Target, the MPN domain-containing protein of a Salegentibacter species (possibly one domain of the protein): MVDIKIVIKNALEKLASSLILVHNHPSGNAKPGENDKVQTRLLKEAAALFDISLLDHLIIAGDEYFSFADDGLI

Starting nanobody, numbered sequentially along the chain: QVQLQESGGGLVQPGGSLRLSCAASGSIPSDNLMGWYRQTPGNQRELVATIFSTGASKYADSLKGRFTISRENAENTVYLQMNSLKPEDTAIYYCKYGDIEFGVILADYWGQGTQVTVSS

Folding the sequences together gives this model.
Amino acid sequence: MVDIKIVIKNALEKLASSLILVHNHPSGNAKPGENDKVQTRLLKEAAALFDISLLDHLIIAGDEYFSFADDGLI
Amino acid sequence: QVQLQESGGGLVQPGGSLRLSCAASGSIPSDNLMGWYRQTPGNQRELVATIFSTGASKYADSLKGRFTISRENAENTVYLQMNSLKPEDTAIYYCKYGDIEFGVILADYWGQGTQVTVSS
């Protein structure tokens, strides 16, 4: 579960210039859903207002994970 | 703060094997991501393999089958077993570490790098 206000709050408190989002799919399917893509876009836009770069979104599923950056989705 | 200690690099013949290790020390939360990247002169660092503290892992497609990543959580140490080494595997191999807090990695730590040279 991603709470954008908590993510941004923590990034600002640590003076971070970048972040990587990490998310778990309990179903075992690492493929991003539409909600995952929407949340990724919203976080990227919100972080950019504070000059914070969203570098990647990693989805954990079972023994593997998916990277938005590796698949050109970010 | 997290410190990374890399070891296991060196010179090896084509077809040979090496095992890299990277120990993370300092304030290490239980949820983290560790892994290996490599860099040749004039190129960006490229993924070799990464592994979450949960065991979930990912490899560069071209290296899957020859390289195996594993970790020992009790010692916060990640290993890269490199088999069937080829001259194109020659690079500086960097350990990477990221804490995962509230579903994000906000700080990335990199090792100093260890040279792997595959030459006849």
């Amino acid at each position: 579960m991603v709470d954008i206000k908590i993510v941004i709050k923590n990034a600002l408190e640590k003076l971070a210039s970048s972040l990587i989002l990490v998310h778990n799919h309990p179903s075992g399917n690492a493929k991003p859903g539409e909600n995952d893509k929407v949340q990724t876009r919203l976080l990227k836009e919100a972080a950019a207002l504070f000059d914070i770069s969203l570098l990647d979104h990693l989805i954990i599923a079972g023994d593997e994970y998916f990277s938005f950056a590796d698949d050109g989705l970010i | 703060q997290v410190q990374l200690q890399e070891s296991g690099g060196g010179l090896v013949q084509p077809g040979g094997s090496l095992r890299l290790s990277c120990a993370a020390s300092g304030s290490i939360p239980s949820d983290n991501l560790m892994g290996w990247y490599r860099q040749t002169p004039g190129n960006q660092r490229e993924l070799v393999a990464t592994i979450f503290s949960t065991g979930a892992s990912k490899y560069a497609d071209s290296l899957k089958g020859r390289f195996t990543i594993s970790r020992e959580n009790a010692e916060n140490t990640v290993y890269l077993q490199m088999n069937s080494l080829k001259p194109e595997d020659t690079a500086i191999y960097y350990c990477k570490y990221g804490d995962i807090e509230f579903g994000v990695i906000l700080a990335d730590y990199w090792g100093q790098g260890t040279q792997v040279t595959v030459s006849s």

All structures and binding outcomes here are computed predictions, not measurements.

## Candidate 1: F52->L

If F52->L is introduced into the binder's CDR2, binding is predicted to weaken sharply. F52 rests against a hydrophobic patch formed by target V22, L58, I60 and Y65, whereas the leucine variant has no reliable bound structure. Leucine keeps the hydrophobicity, so the broad, flat ring may be what is missing.

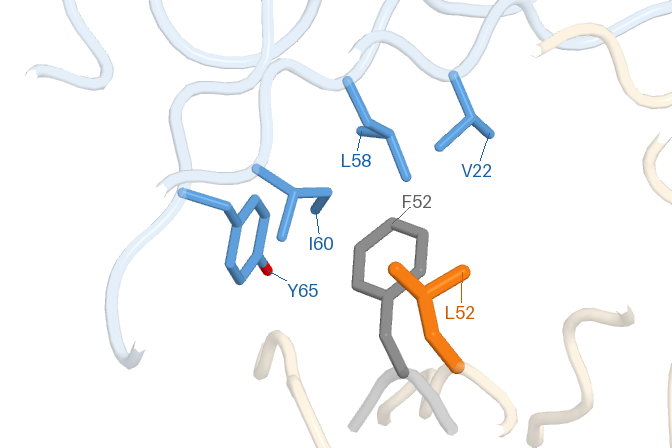
F52->L beside target V22, L58, I60 and Y65, with the old side chain gray, the new one orange and target residues blue. Dashes in these pictures mark polar contacts in a single prediction; the text counts only contacts that most of the models share.

## Candidate 2: F52->A

Variant F52->A is predicted to be strongly affinity-lowering. The binder again cannot be placed with confidence. A methyl group probably leaves bare most of the target patch that the ring covers.

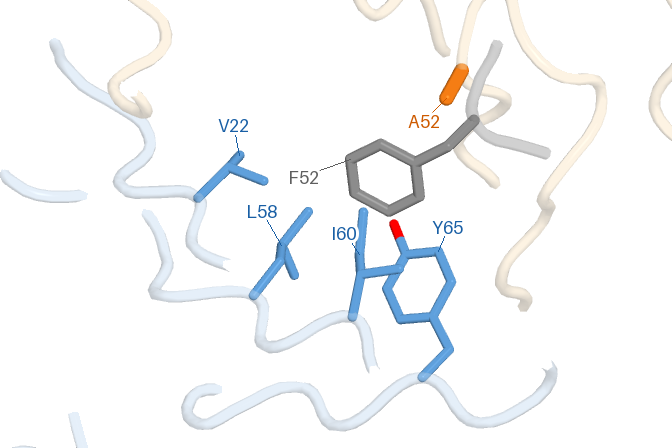
F52->A with target V22, L58, I60 and Y65.

## Candidate 3: T50->I, F102->S, V104->M

In predicted binding, T50->I in CDR2 with F102->S and V104->M in CDR3 makes the binder far inferior to the starting design. Before the swaps, T50 hydrogen-bonds to target Y65, F102 lies against target I6 and N10, and V104 meets target V7 and L21. No dependable complex emerges afterward. Losing the hydroxyl, losing the ring or lengthening the valine could each contribute.

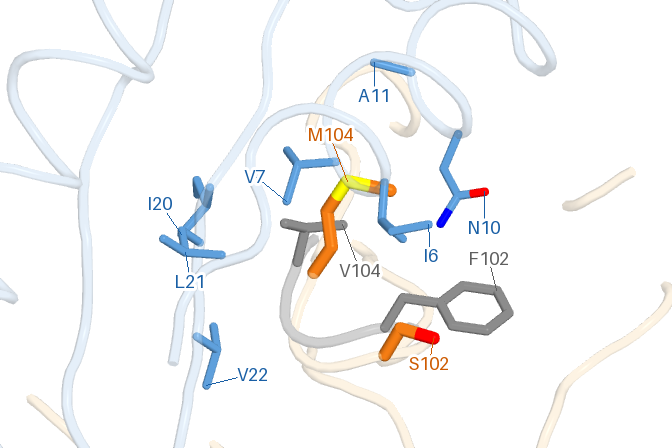
V104->M and F102->S near target I6, V7, N10 and L21.

## Candidate 4: F52->W

It would seem that F52->W leaves predicted affinity lower. The drop is smaller than with leucine or alanine, although the binder's placement is still uncertain. The patch around target V22 and I60 may prefer an aromatic ring while fitting phenylalanine better than the larger indole.

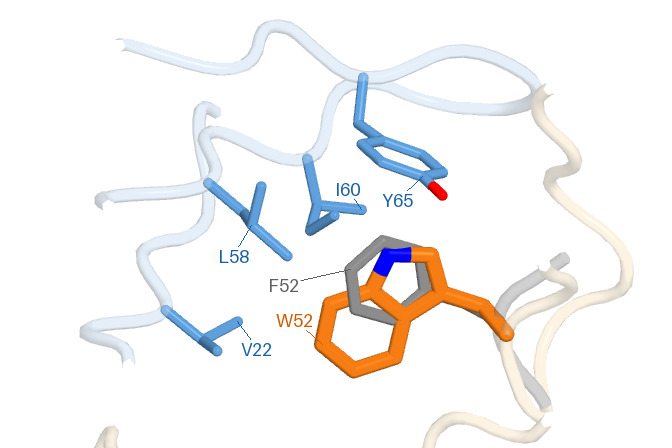
F52->W next to target V22, L58, I60 and Y65.

## Candidate 5: L106->A

The computed effect of L106->A on binding is favorable. In CDR3, leucine presses against target N10 and A11 on a helix, A16 in a loop and L19 on a strand. Alanine only grazes these, along with target K14 and S18. Lighter contact does not itself explain the gain, though branched leucine may fit awkwardly here. This becomes the best design so far.

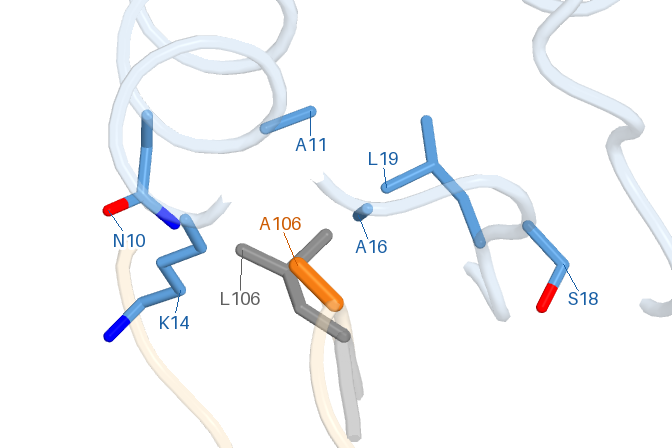
L106->A among target N10, A11, K14, A16, S18 and L19.

## Candidate 6: S57->L, I100->Y, E101->I

If S57->L, I100->Y and E101->I are added, binding is expected to weaken greatly. In the best design so far, CDR2's S57 shares a backbone hydrogen bond with target D63, while in CDR3 I100 touches target V22 and E101 forms a salt bridge with target K14. The variant yields no trustworthy arrangement. Isoleucine cannot keep the charge pair, but the loss cannot be assigned to any one swap.

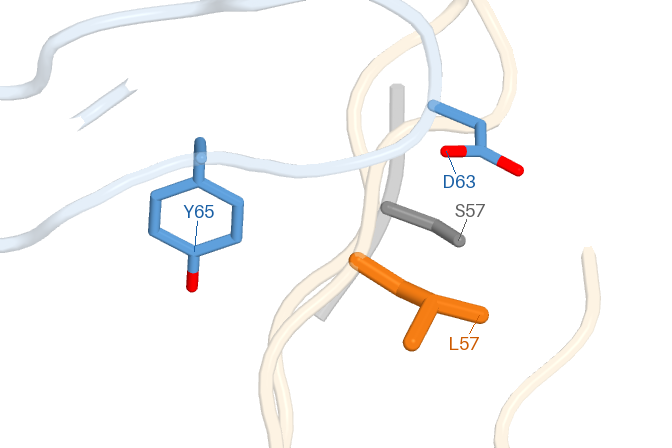
S57->L with target D63 and Y65.

## Candidate 7: T50->N

Variant T50->N is modelled as affinity-enhancing. Like threonine, asparagine lies against target Y65 and hydrogen-bonds to it. The unchanged contacts do not explain the gain, though the amide may offer better bonding geometry. N50 is carried forward with A106.

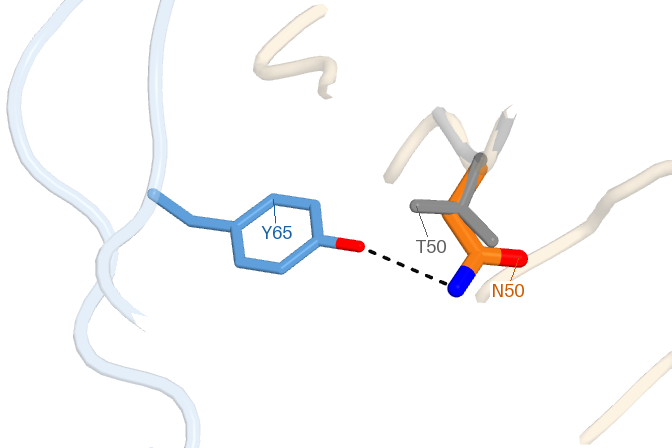
T50->N beside target Y65.

## Candidate 8: P29->L, A106->Y, A107->R

In predicted binding, P29->L, A106->Y and A107->R together make the binder superior to the best design so far. Where alanine only brushes the surface, Y106 hydrogen-bonds to target N10 and nestles against N10, A11, K14 and L19. Binder position 29, in CDR1, makes no lasting contact before or after, and position 107 loses its faint touch on target K14.

Elsewhere in CDR3, V104 trades target L21 for L19, I105 gains side-chain contact with target I20, and F102 leaves target I6 and N10. Tyrosine is the likeliest contributor, although this candidate does not isolate it. All three swaps are carried forward.

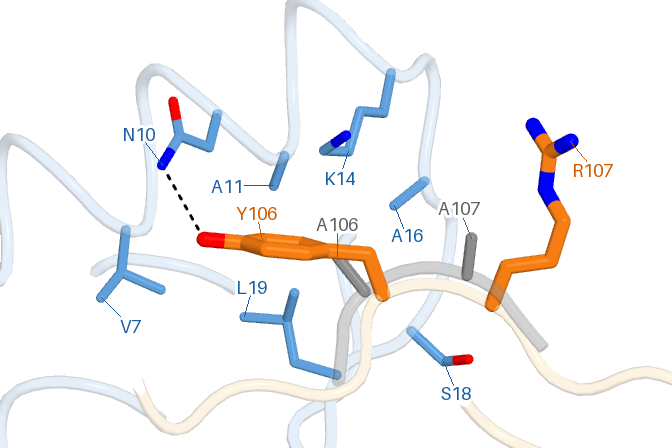
A106->Y and A107->R near target N10, A11, K14 and L19.

## Candidate 9: Y106->I

Y106->I appears to leave modelled affinity much lower. Isoleucine still meets target N10, A11 and K14 and adds A16, but it loses L19 and the hydrogen bond to N10. The neighboring CDR3 changes seen in candidate 8 also reverse. This suggests that tyrosine's reach and polar tip supply something a branched hydrocarbon cannot.

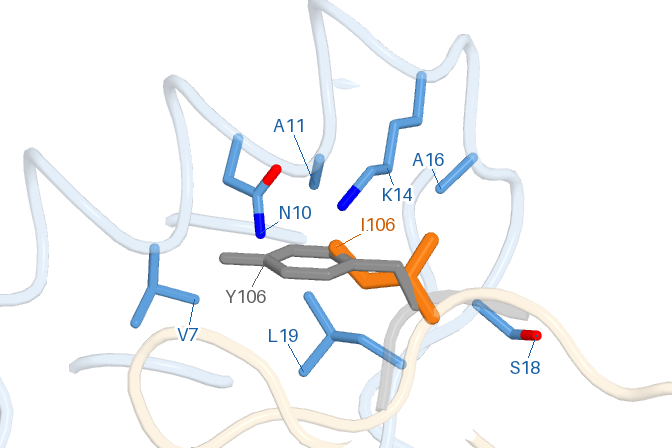
Y106->I with target N10, A11, K14, A16 and L19.

## Candidate 10: N50->R, F52->Y, V104->I

The joint effect of N50->R, F52->Y and V104->I on predicted binding is very unfavorable. R50 keeps the interactions with target Y65 and adds salt bridges to target D56 and D70, while I104 adds target L21 to V7 and L19. However, Y52 retains only I60 of the target's hydrophobic patch. Binder A56 also loses target E64, and binder S57 loses its backbone bond to target D63. The new charge pairs apparently fail to make up for a poorly seated CDR2, though which swap is responsible is unresolved.

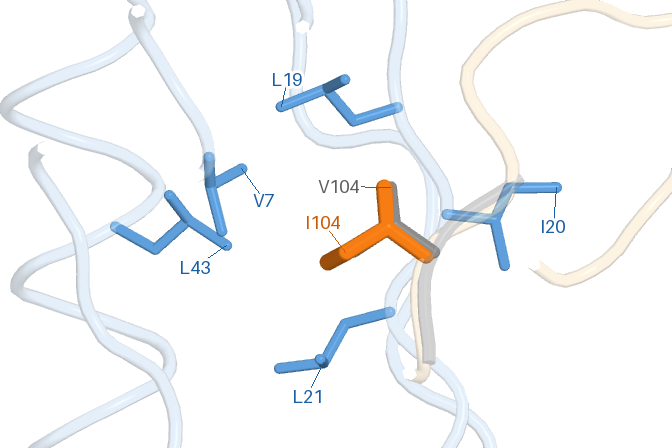
V104->I near target V7, L19 and L21.

## Candidate 11: Y106->D

If Y106->D is introduced, computed binding weakens greatly. Aspartate keeps a hydrogen bond to target N10 and forms a salt bridge with target K14, but gives up the close fit against N10, A11 and L19. The surrounding CDR3 contacts shift as they do with isoleucine. Polar bonds alone seem unable to replace the surface that the ring covers.

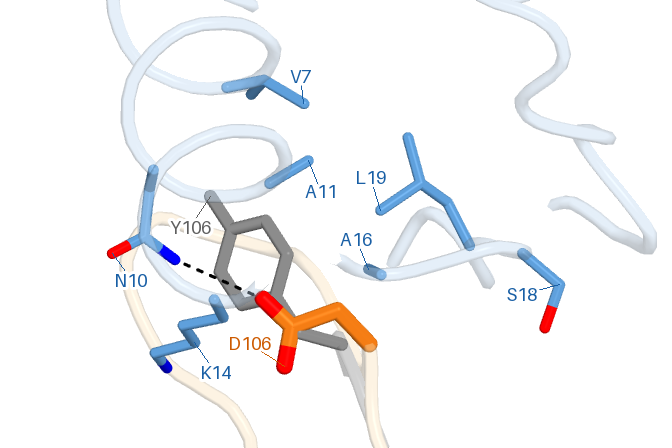
Y106->D among target N10, A11, K14 and L19.

## Candidate 12: S57->N

Variant S57->N is predicted to be affinity-preserving. The hydrogen bond to target D63 persists, plausibly because it joins the two backbones and does not need the serine side chain. The best design so far keeps S57.

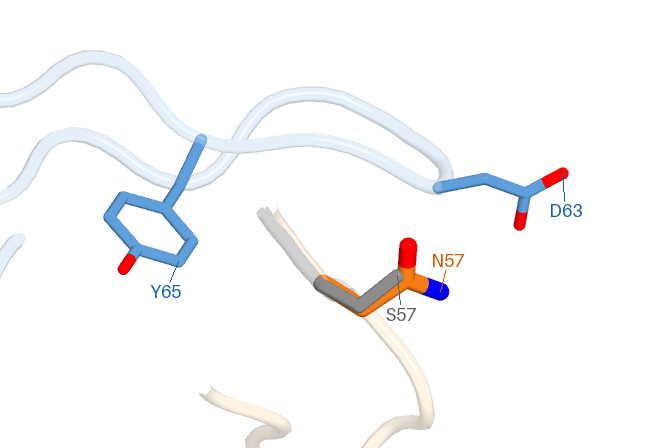
S57->N beside target D63 and Y65.

## Candidate 13: G55->D

In expected binding, G55->D puts the binder on par with the best design so far. Both residues at this CDR2 position only skim target D63, so the added charge probably stays in solvent. The swap is not kept.

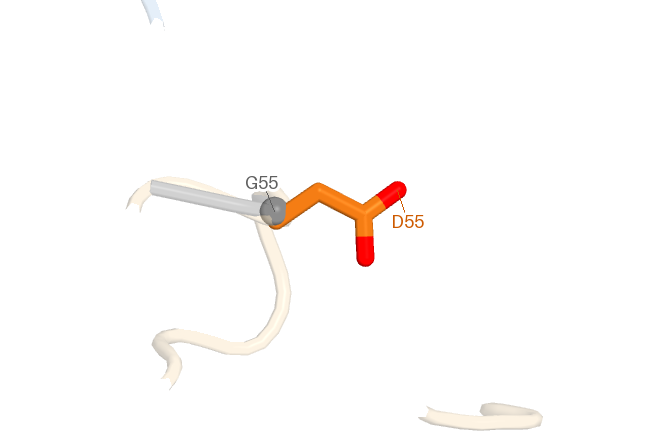
G55->D, with no target residue close enough to be drawn.

## Candidate 14: A56->F, Y106->L, D108->F

It would seem that A56->F, Y106->L and D108->F leave predicted affinity far lower. Beforehand, A56 in CDR2 sits against target D63 and E64, Y106 bonds to target N10, and D108 in CDR3 lightly touches target I20. The variant has no convincing bound structure. The decline matches the other replacements of Y106, but either new phenylalanine could add to it.

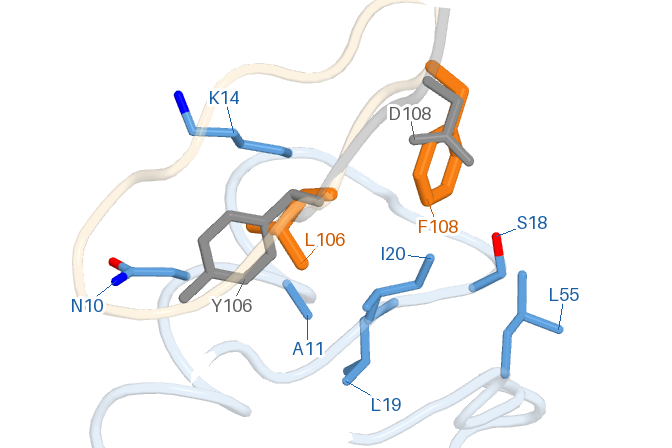
Y106->L and D108->F near target N10, K14, L19 and I20.

## Candidate 15: A56->E

The modelled effect of A56->E on binding is unfavorable. Glutamate stays against target D63 and E64 and also reaches I60. Meanwhile, binder I100 loses target V22, and binder V104 and Y106 lose target L19. A longer, negative side chain beside acidic neighbors may be repelled and nudge the binder out of position.

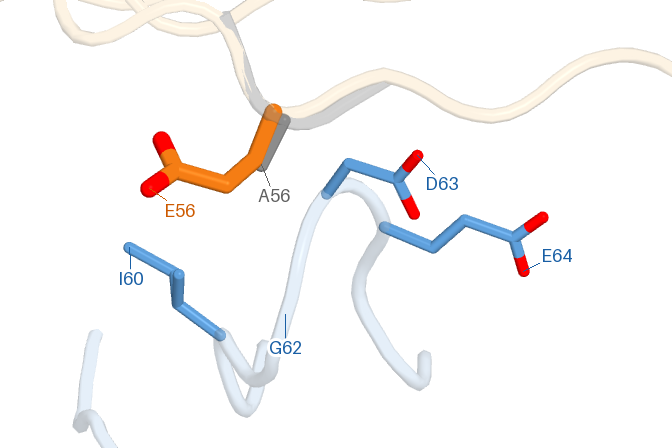
A56->E with target I60, G62, D63 and E64.

## Candidate 16: T54->M

If T54->M is introduced into CDR2, binding is predicted to stay about the same. Methionine settles against target I60, which threonine scarcely reaches. The cost of ordering a flexible side chain may offset that contact, and T54 stays.

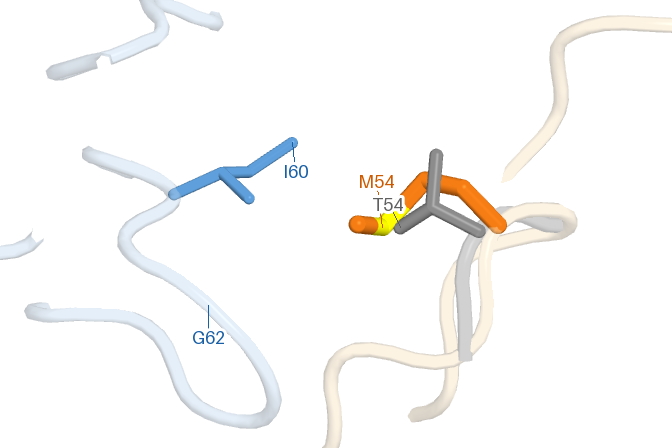
T54->M beside target I60 and G62.

## What the target wants from a binder

The best design overall is candidate 8, which carries P29->L, T50->N, L106->Y and A107->R relative to the start. It is predicted to bind far better than the starting nanobody, with a confidently modelled interface.

Final sequence: QVQLQESGGGLVQPGGSLRLSCAASGSILSDNLMGWYRQTPGNQRELVANIFSTGASKYADSLKGRFTISRENAENTVYLQMNSLKPEDTAIYYCKYGDIEFGVIYRDYWGQGTQVTVSS

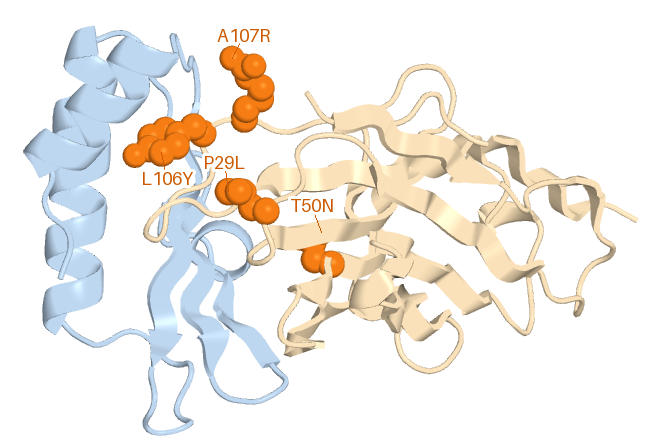
The final complex, with the target pale blue, the binder pale orange and side chains that differ from the start as orange spheres.

In CDR2, the predictions favor phenylalanine at 52 over the target's V22, L58, I60 and Y65 patch, asparagine at 50 to hydrogen-bond to target Y65, and small, neutral alanine at 56 beside target D63 and E64. In CDR3, they favor tyrosine at 106, which combines broad contact with a hydrogen bond to target N10.

The modelled interface also retains backbone bonds from binder S57, G103 and I105 to target D63, V22 and I20, respectively, along with hydrophobic contacts from binder I100, V104 and I105. Salt bridges join binder K58 to target D70 and binder E101 to target K14. The separate value of these interactions is untested.

The predictions disfavor leucine, alanine or tryptophan at binder position 52, branched aliphatic residues or aspartate at 106, and glutamate at 56. The single swaps at 54, 55 and 57 are tolerated without gain. Candidates that add salt bridges while losing the close aromatic fit at 52 or 106 are predicted to bind much more weakly.